The binder covered a long helical face of the target, a tail assembly chaperone. Small and aliphatic side chains lined one end of this face, and a tryptophan and a tyrosine stood farther along among polar and charged residues. All structures, and all gains, losses and ties described here, were estimated by computation rather than measured.

Target sequence: MDLGLLTTRGINKLTKNKKNLTEEERKAQKEKQYLNKVVTRGEVATLVNGAMQSLVEGQNTLWEQQRLLYIQIQCVIELLKEKDIITDEQLEEMAKKVIKDTAGVAEELLSSVEEATKNKSE

Starting minibinder, 86 residues: QFMSLDVQKKIAQSALEELEKKDDSDAFDKAEAKFAKNSLEQVEFIEKMKKKNPTLAKIKEEQNDQQLISFFQVVEKLKKIKKAID

The predicted pose of the binder on its target:
Amino acid sequence: MDLGLLTTRGINKLTKNKKNLTEEERKAQKEKQYLNKVVTRGEVATLVNGAMQSLVEGQNTLWEQQRLLYIQIQCVIELLKEKDIITDEQLEEMAKKVIKDTAGVAEELLSSVEEATKNKSE
Amino acid sequence: QFMSLDVQKKIAQSALEELEKKDDSDAFDKAEAKFAKNSLEQVEFIEKMKKKNPTLAKIKEEQNDQQLISFFQVVEKLKKIKKAID
């Protein structure tokens, strides 16, 4: 039988291991207590109703703003068509061009971010 | 795979009709009905847009499909939580 565990060095090693396990056990117990905390049906209902109300408000704000922007754009388009400055065919061709160019801008912005990040890492 | 405007409209109409049949509407039910009504109004606006600007309306139809799916997913999660506490 090895008596090395009864030496001062052996006792200190066991004590350190026990201290580390105790700290790990305390963290686990606090997390378990947090996760097992009881909430009332009233508390959950308040959160769920509030979340639903926030969703409705966000949805309404988003779509109202989109509809207002469309109306402004369509007013400009109709004025330009009334003055024979643009045609529906020209508008359609321009839309294709802008969509293509916008895709390239997104790639350029991503490349610029990567360049800035590389310089900082050095 | 996108839902057409007709499908989006039918979904919103069906949801609103079911909520309007409920005699015992709580605050959640009323908010869900407003969500369905707002969804219907948005689809109807895009339908009107198709007549004046078909190119823009097609873009908005696809965008609205993605937005509607995302909103419905959140609503369904909230409904599951509400059922769990009832």

In the starting model, the binder's second and third helices ran along the target from R41 to Q74. Each mutant was built on the current lead, initially this starting design, and compared with it.

Q42M with M49V, both in the binder's second helix, ranked about level with the current lead. Methionine kept the glutamine's packing on target W63 but could not replace its hydrogen bond to target R67. The smaller valine still reached target Y70. Neither swap was kept.

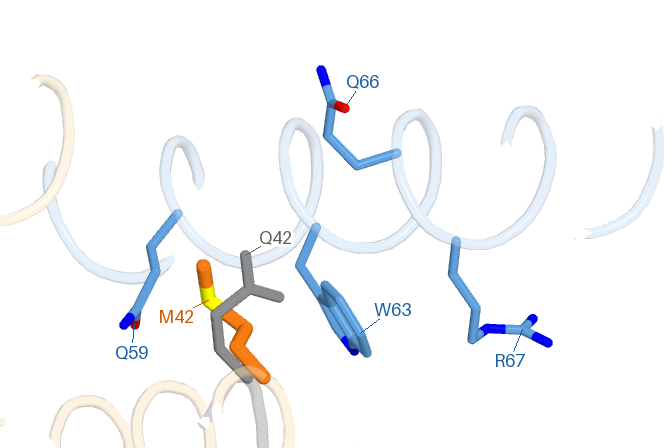
Q42M near target Q59, W63, Q66 and R67, with the old side chain gray, the new one orange and target residues blue. Each close-up shows one of several predicted models, with close polar atoms joined by dashes; only those that persist from model to model count as bonds in the text.

K52R with L78E was predicted to bind far worse. Binder K52 had only grazed target Y70 and Q74, whereas L78, in the third helix, had rested on target V48, A51 and M52. The mutant had no reliable pose. A charge against that nonpolar patch was a plausible cause, although the two swaps were not separated.

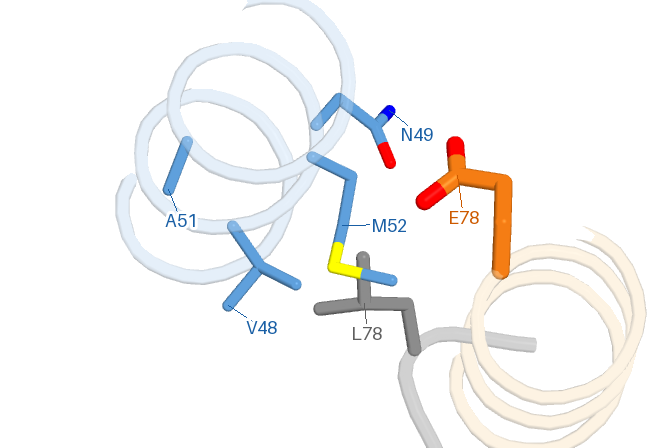
L78E beside target V48, N49, A51 and M52.

Q63N with L78G ranked far lower, and the complex could not be modelled with confidence. Binder Q63 had made only marginal contact with target Q66. Glycine removed the side chain covering target V48, A51 and M52 and tends to loosen helices, so it was the likelier culprit, though this remained an inference.

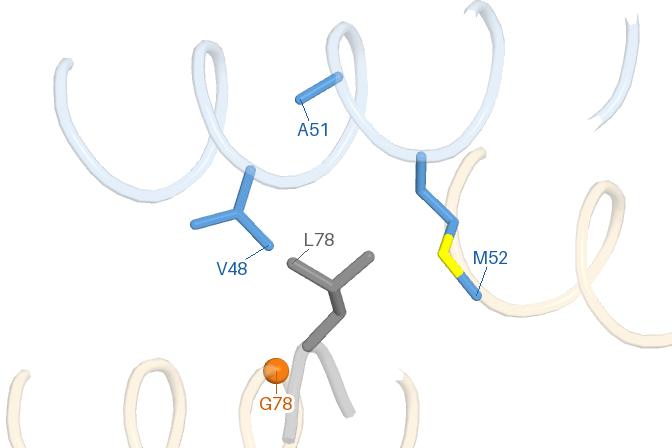
L78G beside target V48, A51 and M52.

N53I, in the loop between the binder's second and third helices, was expected to reduce affinity. The asparagine had hydrogen-bonded to target Q74, while isoleucine only brushed Q74, I77, L91 and E92. The bond from binder Q42 to target R67 also disappeared. A polar contact had apparently been given up for too little packing.

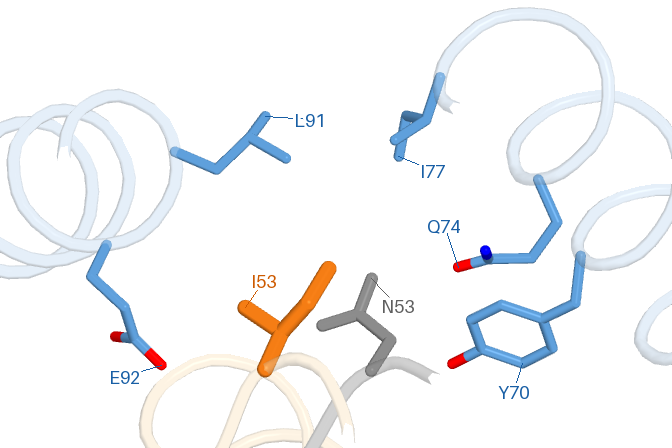
N53I among target Y70, Q74, I77, L91 and E92.

I85V, at the end of the third helix, left predicted binding essentially unchanged. Isoleucine had packed on target R41, V44 and A45, with a backbone hydrogen bond to R41. Valine lost A45 and that bond but kept the other packing, suggesting some slack at this edge. The current lead stayed.

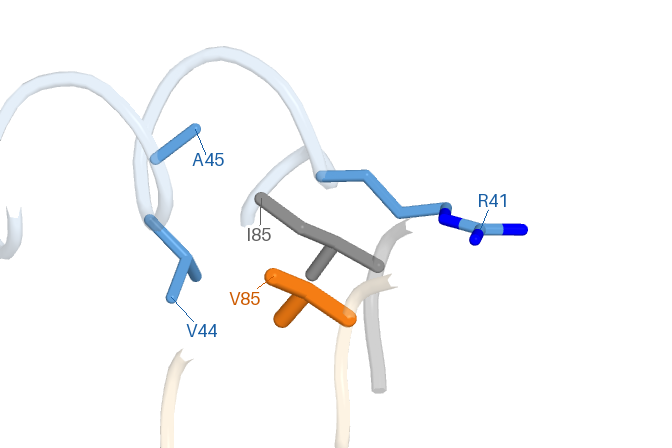
I85V next to target R41, V44 and A45.

For F45Y, in the second helix, the ranking hardly moved. Both rings lay against target R67 and Y70, and the added hydroxyl found no hydrogen-bond partner on the target. The shared ring seemed to do the work, and phenylalanine was retained.

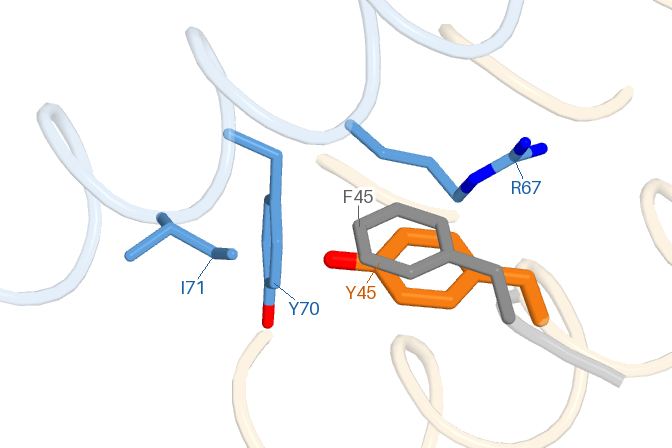
F45Y against target R67, Y70 and I71.

Q42L was predicted to impair binding. Leucine still packed on target W63 but lost the hydrogen bond to target R67, and binder S39 and Q67 lost their contacts with W63. The earlier methionine mutant had suffered the same losses without falling, so the contacts did not explain the difference. The branched leucine may have fitted less well, or M49V may have compensated.

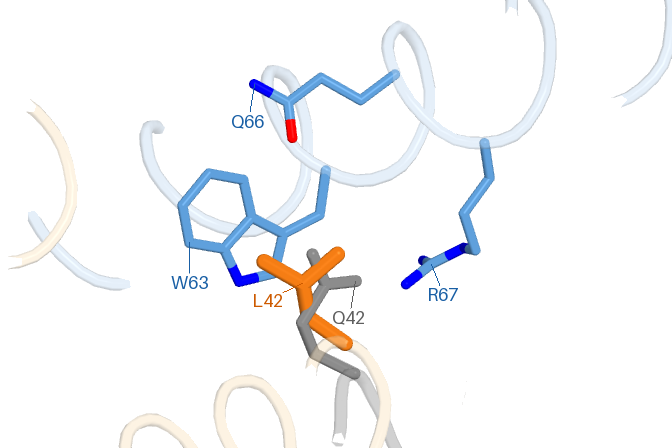
Q42L near target W63, Q66 and R67.

K60Y, in the third helix, was predicted to bind about as well as the current lead. The lysine's hydrogen bond to target Q66 gave way to ring packing on the same residue. The position evidently did not need a positive charge, but the swap was not adopted.

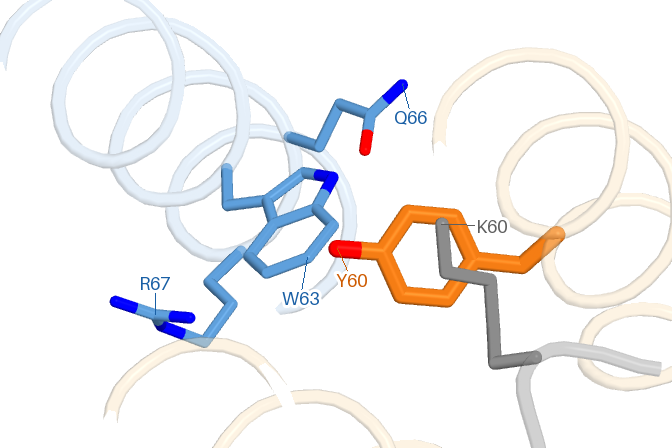
K60Y near target W63, Q66 and R67.

L78I made no appreciable difference to the ranking. Where leucine had packed on target V48, A51 and M52, isoleucine only skimmed V48 and L55, and binder K82 now leaned on V48. Keeping a bulky nonpolar residue here appeared to matter more than keeping leucine's exact contacts. Leucine remained in the current lead.

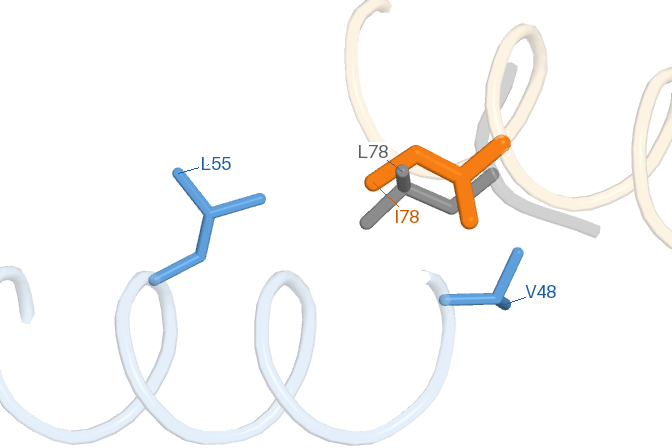
L78I beside target V48 and L55, with the old binder laid onto the new pose.

With L56V, near the start of the third helix, expected affinity held steady. Valine packed on target Y70 as leucine had, so a shorter aliphatic side chain seemed sufficient to reach the ring. The swap was not carried forward.

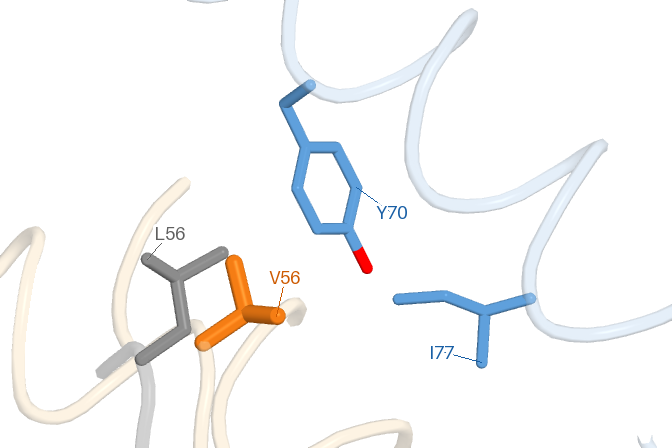
L56V near target Y70 and I77.

N64D with L78P was expected to reduce affinity sharply. Binder N64 had lain at the fringe of target W63, and L78 on target V48, A51 and M52. No trustworthy pose emerged for the mutant. Proline lacks the backbone NH that a helix needs and may have distorted the third helix, though a contribution from the aspartate could not be excluded.

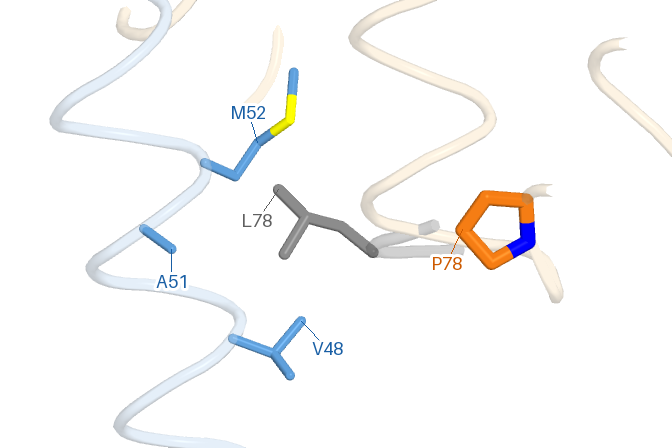
L78P beside target V48, A51 and M52, with the mutant laid onto the earlier design's pose.

T55V, at the start of the third helix, was predicted to improve binding. Threonine had scarcely reached target E92 and A95, while valine packed on both and on target V113. Replacing a hydroxyl with a methyl probably suited this partly nonpolar spot. The second helix also shifted its contacts: binder A27 met target N49, A31 met target Q53, and F35 moved from target M52 to V56, while the hydrogen bonds from binder F35 and S39 to target Q59 were lost. This mutant became the current lead.

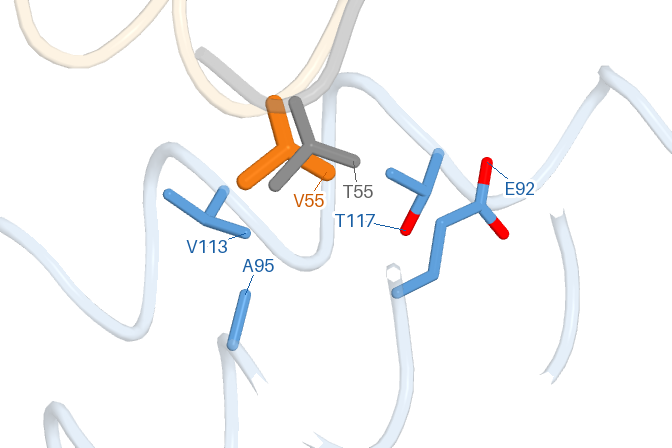
T55V near target E92, A95, V113 and T117, with the old binder laid onto the new pose.

K58L with K60L, both in the third helix, ranked higher. Position 58 moved from target S112 and A116 onto V113. Position 60, by then only faintly in contact with target Q66, now packed on Q66 and Y70. Binder L56 also reached target I73, and binder Q63 formed hydrogen bonds to target Q66 and Y70. Leucines plausibly suited the valine and the aromatic ring better than lysines did, but neither swap could be credited alone. Both joined T55V in the current lead.

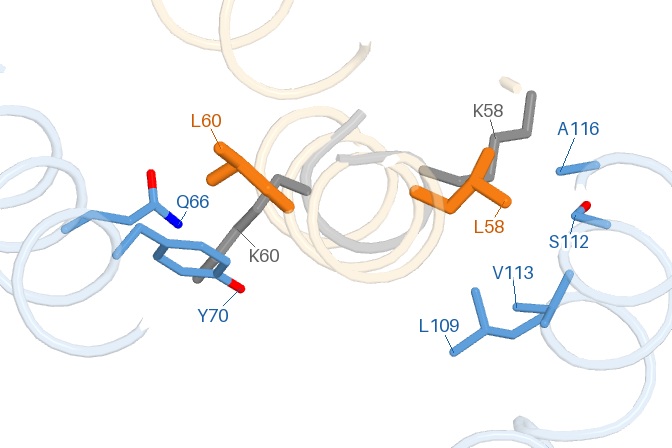
K58L and K60L among target Q66, Y70, L109, S112, V113 and A116.

N53S with Q63T was predicted to bind much worse. Serine preserved the loop's hydrogen bond to target Q74, but threonine lost the glutamine's bonds to target Q66 and Y70, probably for lack of reach. Binder F35 returned to target M52, and the second helix lost the contacts gained with T55V. Suspicion fell mainly on Q63T, although it was not tested alone.

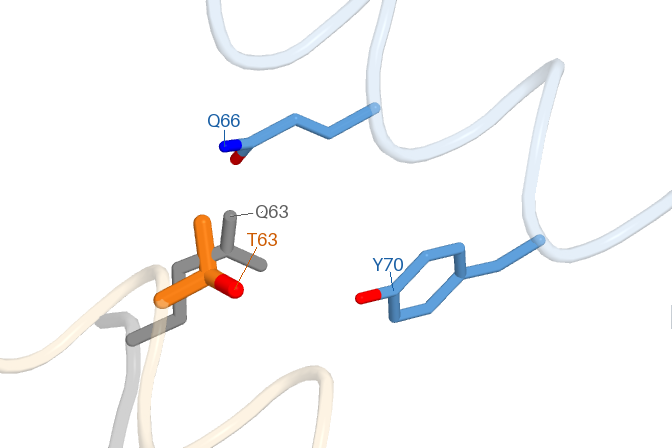
Q63T facing target Q66 and Y70.

A27E, in the second helix, ranked far below the current lead. Alanine had packed on target N49, which glutamate hardly touched. Binder A31 lost target Q53, and binder F35 left target V56 and W63 for M52. The longer, charged side chain may have been unable to fit where the helices came close, disturbing the packing farther along.

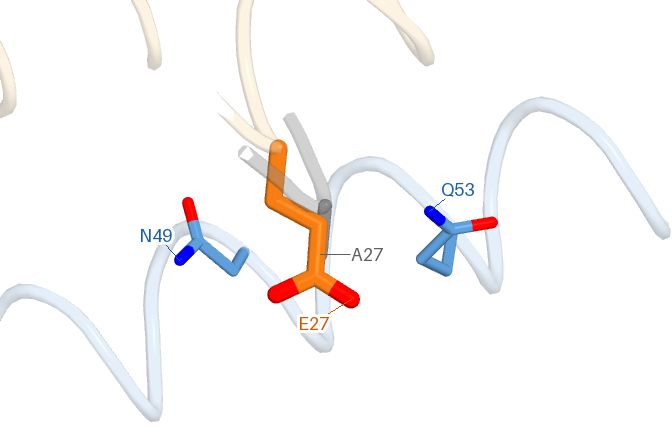
A27E near target N49 and Q53.

F28L with N38K, both in the second helix, was predicted neither to improve nor to impair binding. Leucine kept target M52 but lost V48. Lysine retained the asparagine's packing on target N60 and W63 and traded a hydrogen bond to target R67 for a salt bridge with target E64. Binder K34 paired with target E57, while binder A27 and A31 lost some packing. Gains and losses may have cancelled, and the pair was not kept.

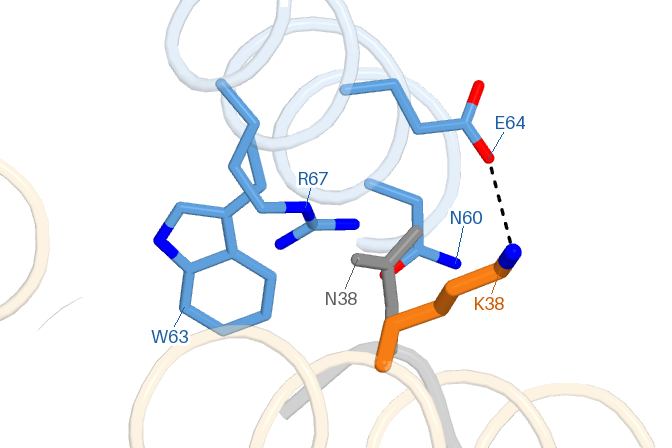
N38K among target N60, W63, E64 and R67.

Q63T with D86Y was predicted to impair binding severely. Threonine again lost the hydrogen bonds to target Q66 and Y70, and the second helix's contacts rearranged as in the other Q63T mutant. At the binder's last position, aspartate had grazed target R41 and tyrosine made no stable contact. Similar large drops with different partner swaps strengthened the case against Q63T.

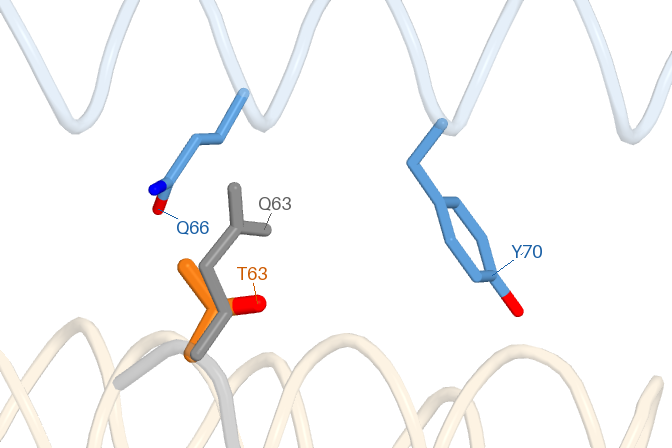
Q63T facing target Q66 and Y70.

I85L ranked on a par with the current lead. Leucine reproduced the packing on target R41, V44 and A45, though without the backbone hydrogen bond to R41. That bond again looked dispensable, and isoleucine stayed.

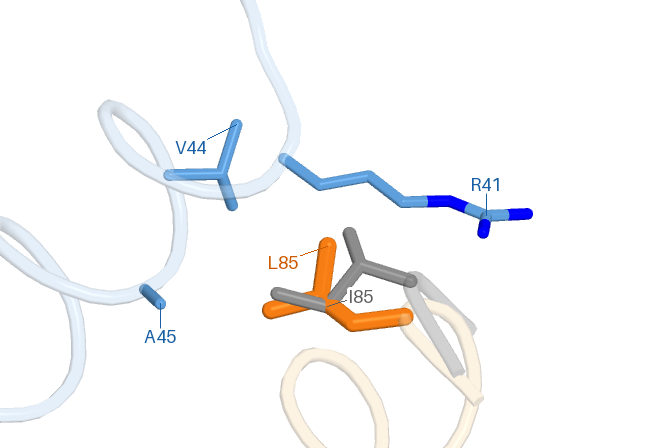
I85L next to target R41, V44 and A45.

I85V, now on the design carrying the three adopted swaps, had little effect on expected affinity. As before, valine held target R41 and V44 while giving up A45 and the backbone bond. The tolerance at this edge had persisted, and the swap was not kept.

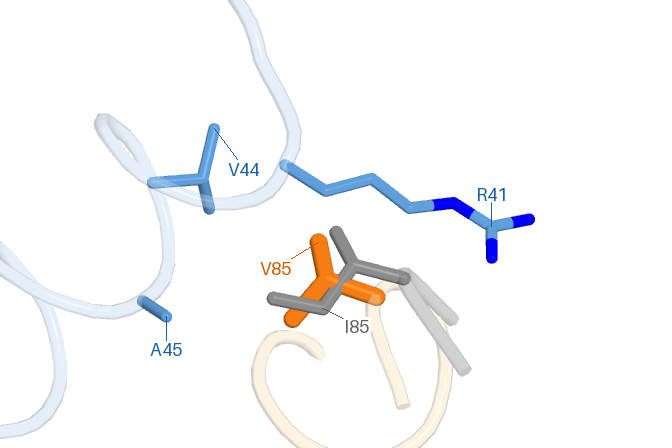
I85V next to target R41, V44 and A45.

The best design overall carried T55V, K58L and K60L. It ranked far higher than the starting design, and its interface was predicted with confidence.

Final sequence: QFMSLDVQKKIAQSALEELEKKDDSDAFDKAEAKFAKNSLEQVEFIEKMKKKNPVLALILEEQNDQQLISFFQVVEKLKKIKKAID

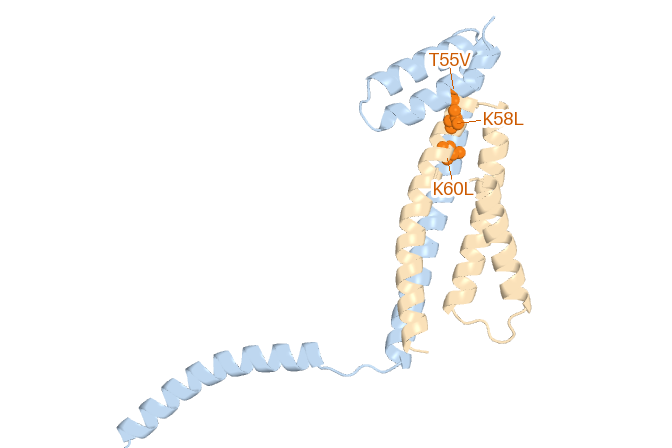
The whole final complex, with the target pale blue, the binder pale orange and the side chains that differ from the start as orange spheres.

The predictions favored a binder that covered the target's V48, A51, M52 and L55 with nonpolar side chains, supplied here by binder F28, F71, V74, V75, L78 and I81. Position 78 accepted leucine or isoleucine. Binder F35 lay on target V56, Q59 and W63, and a ring at binder position 45, phenylalanine or tyrosine, suited target R67 and Y70. At the edge by target R41 and V44, isoleucine, leucine and valine served equally at binder position 85.

The predicted gains came from aliphatic residues early in the third helix: valine at 55, and leucines at 58 and 60 together, facing target V113, Q66 and Y70. The valine's own contacts were not evident in the final model, so its benefit may have been partly indirect. Amid this packing, the predictions favored a glutamine at binder position 63 to bond with target Q66 and Y70, a hydrogen-bonding side chain at 53 for target Q74, and a small alanine at 27 against target N49. Glutamine at 42, bonded to target Q66 and R67, was also worth retaining.

The swaps to avoid, by these predictions, were glutamate at binder position 27, leucine at 42 and isoleucine at 53. Threonine at 63 and glutamate, glycine or proline at 78 also looked harmful, although that evidence came only from paired swaps.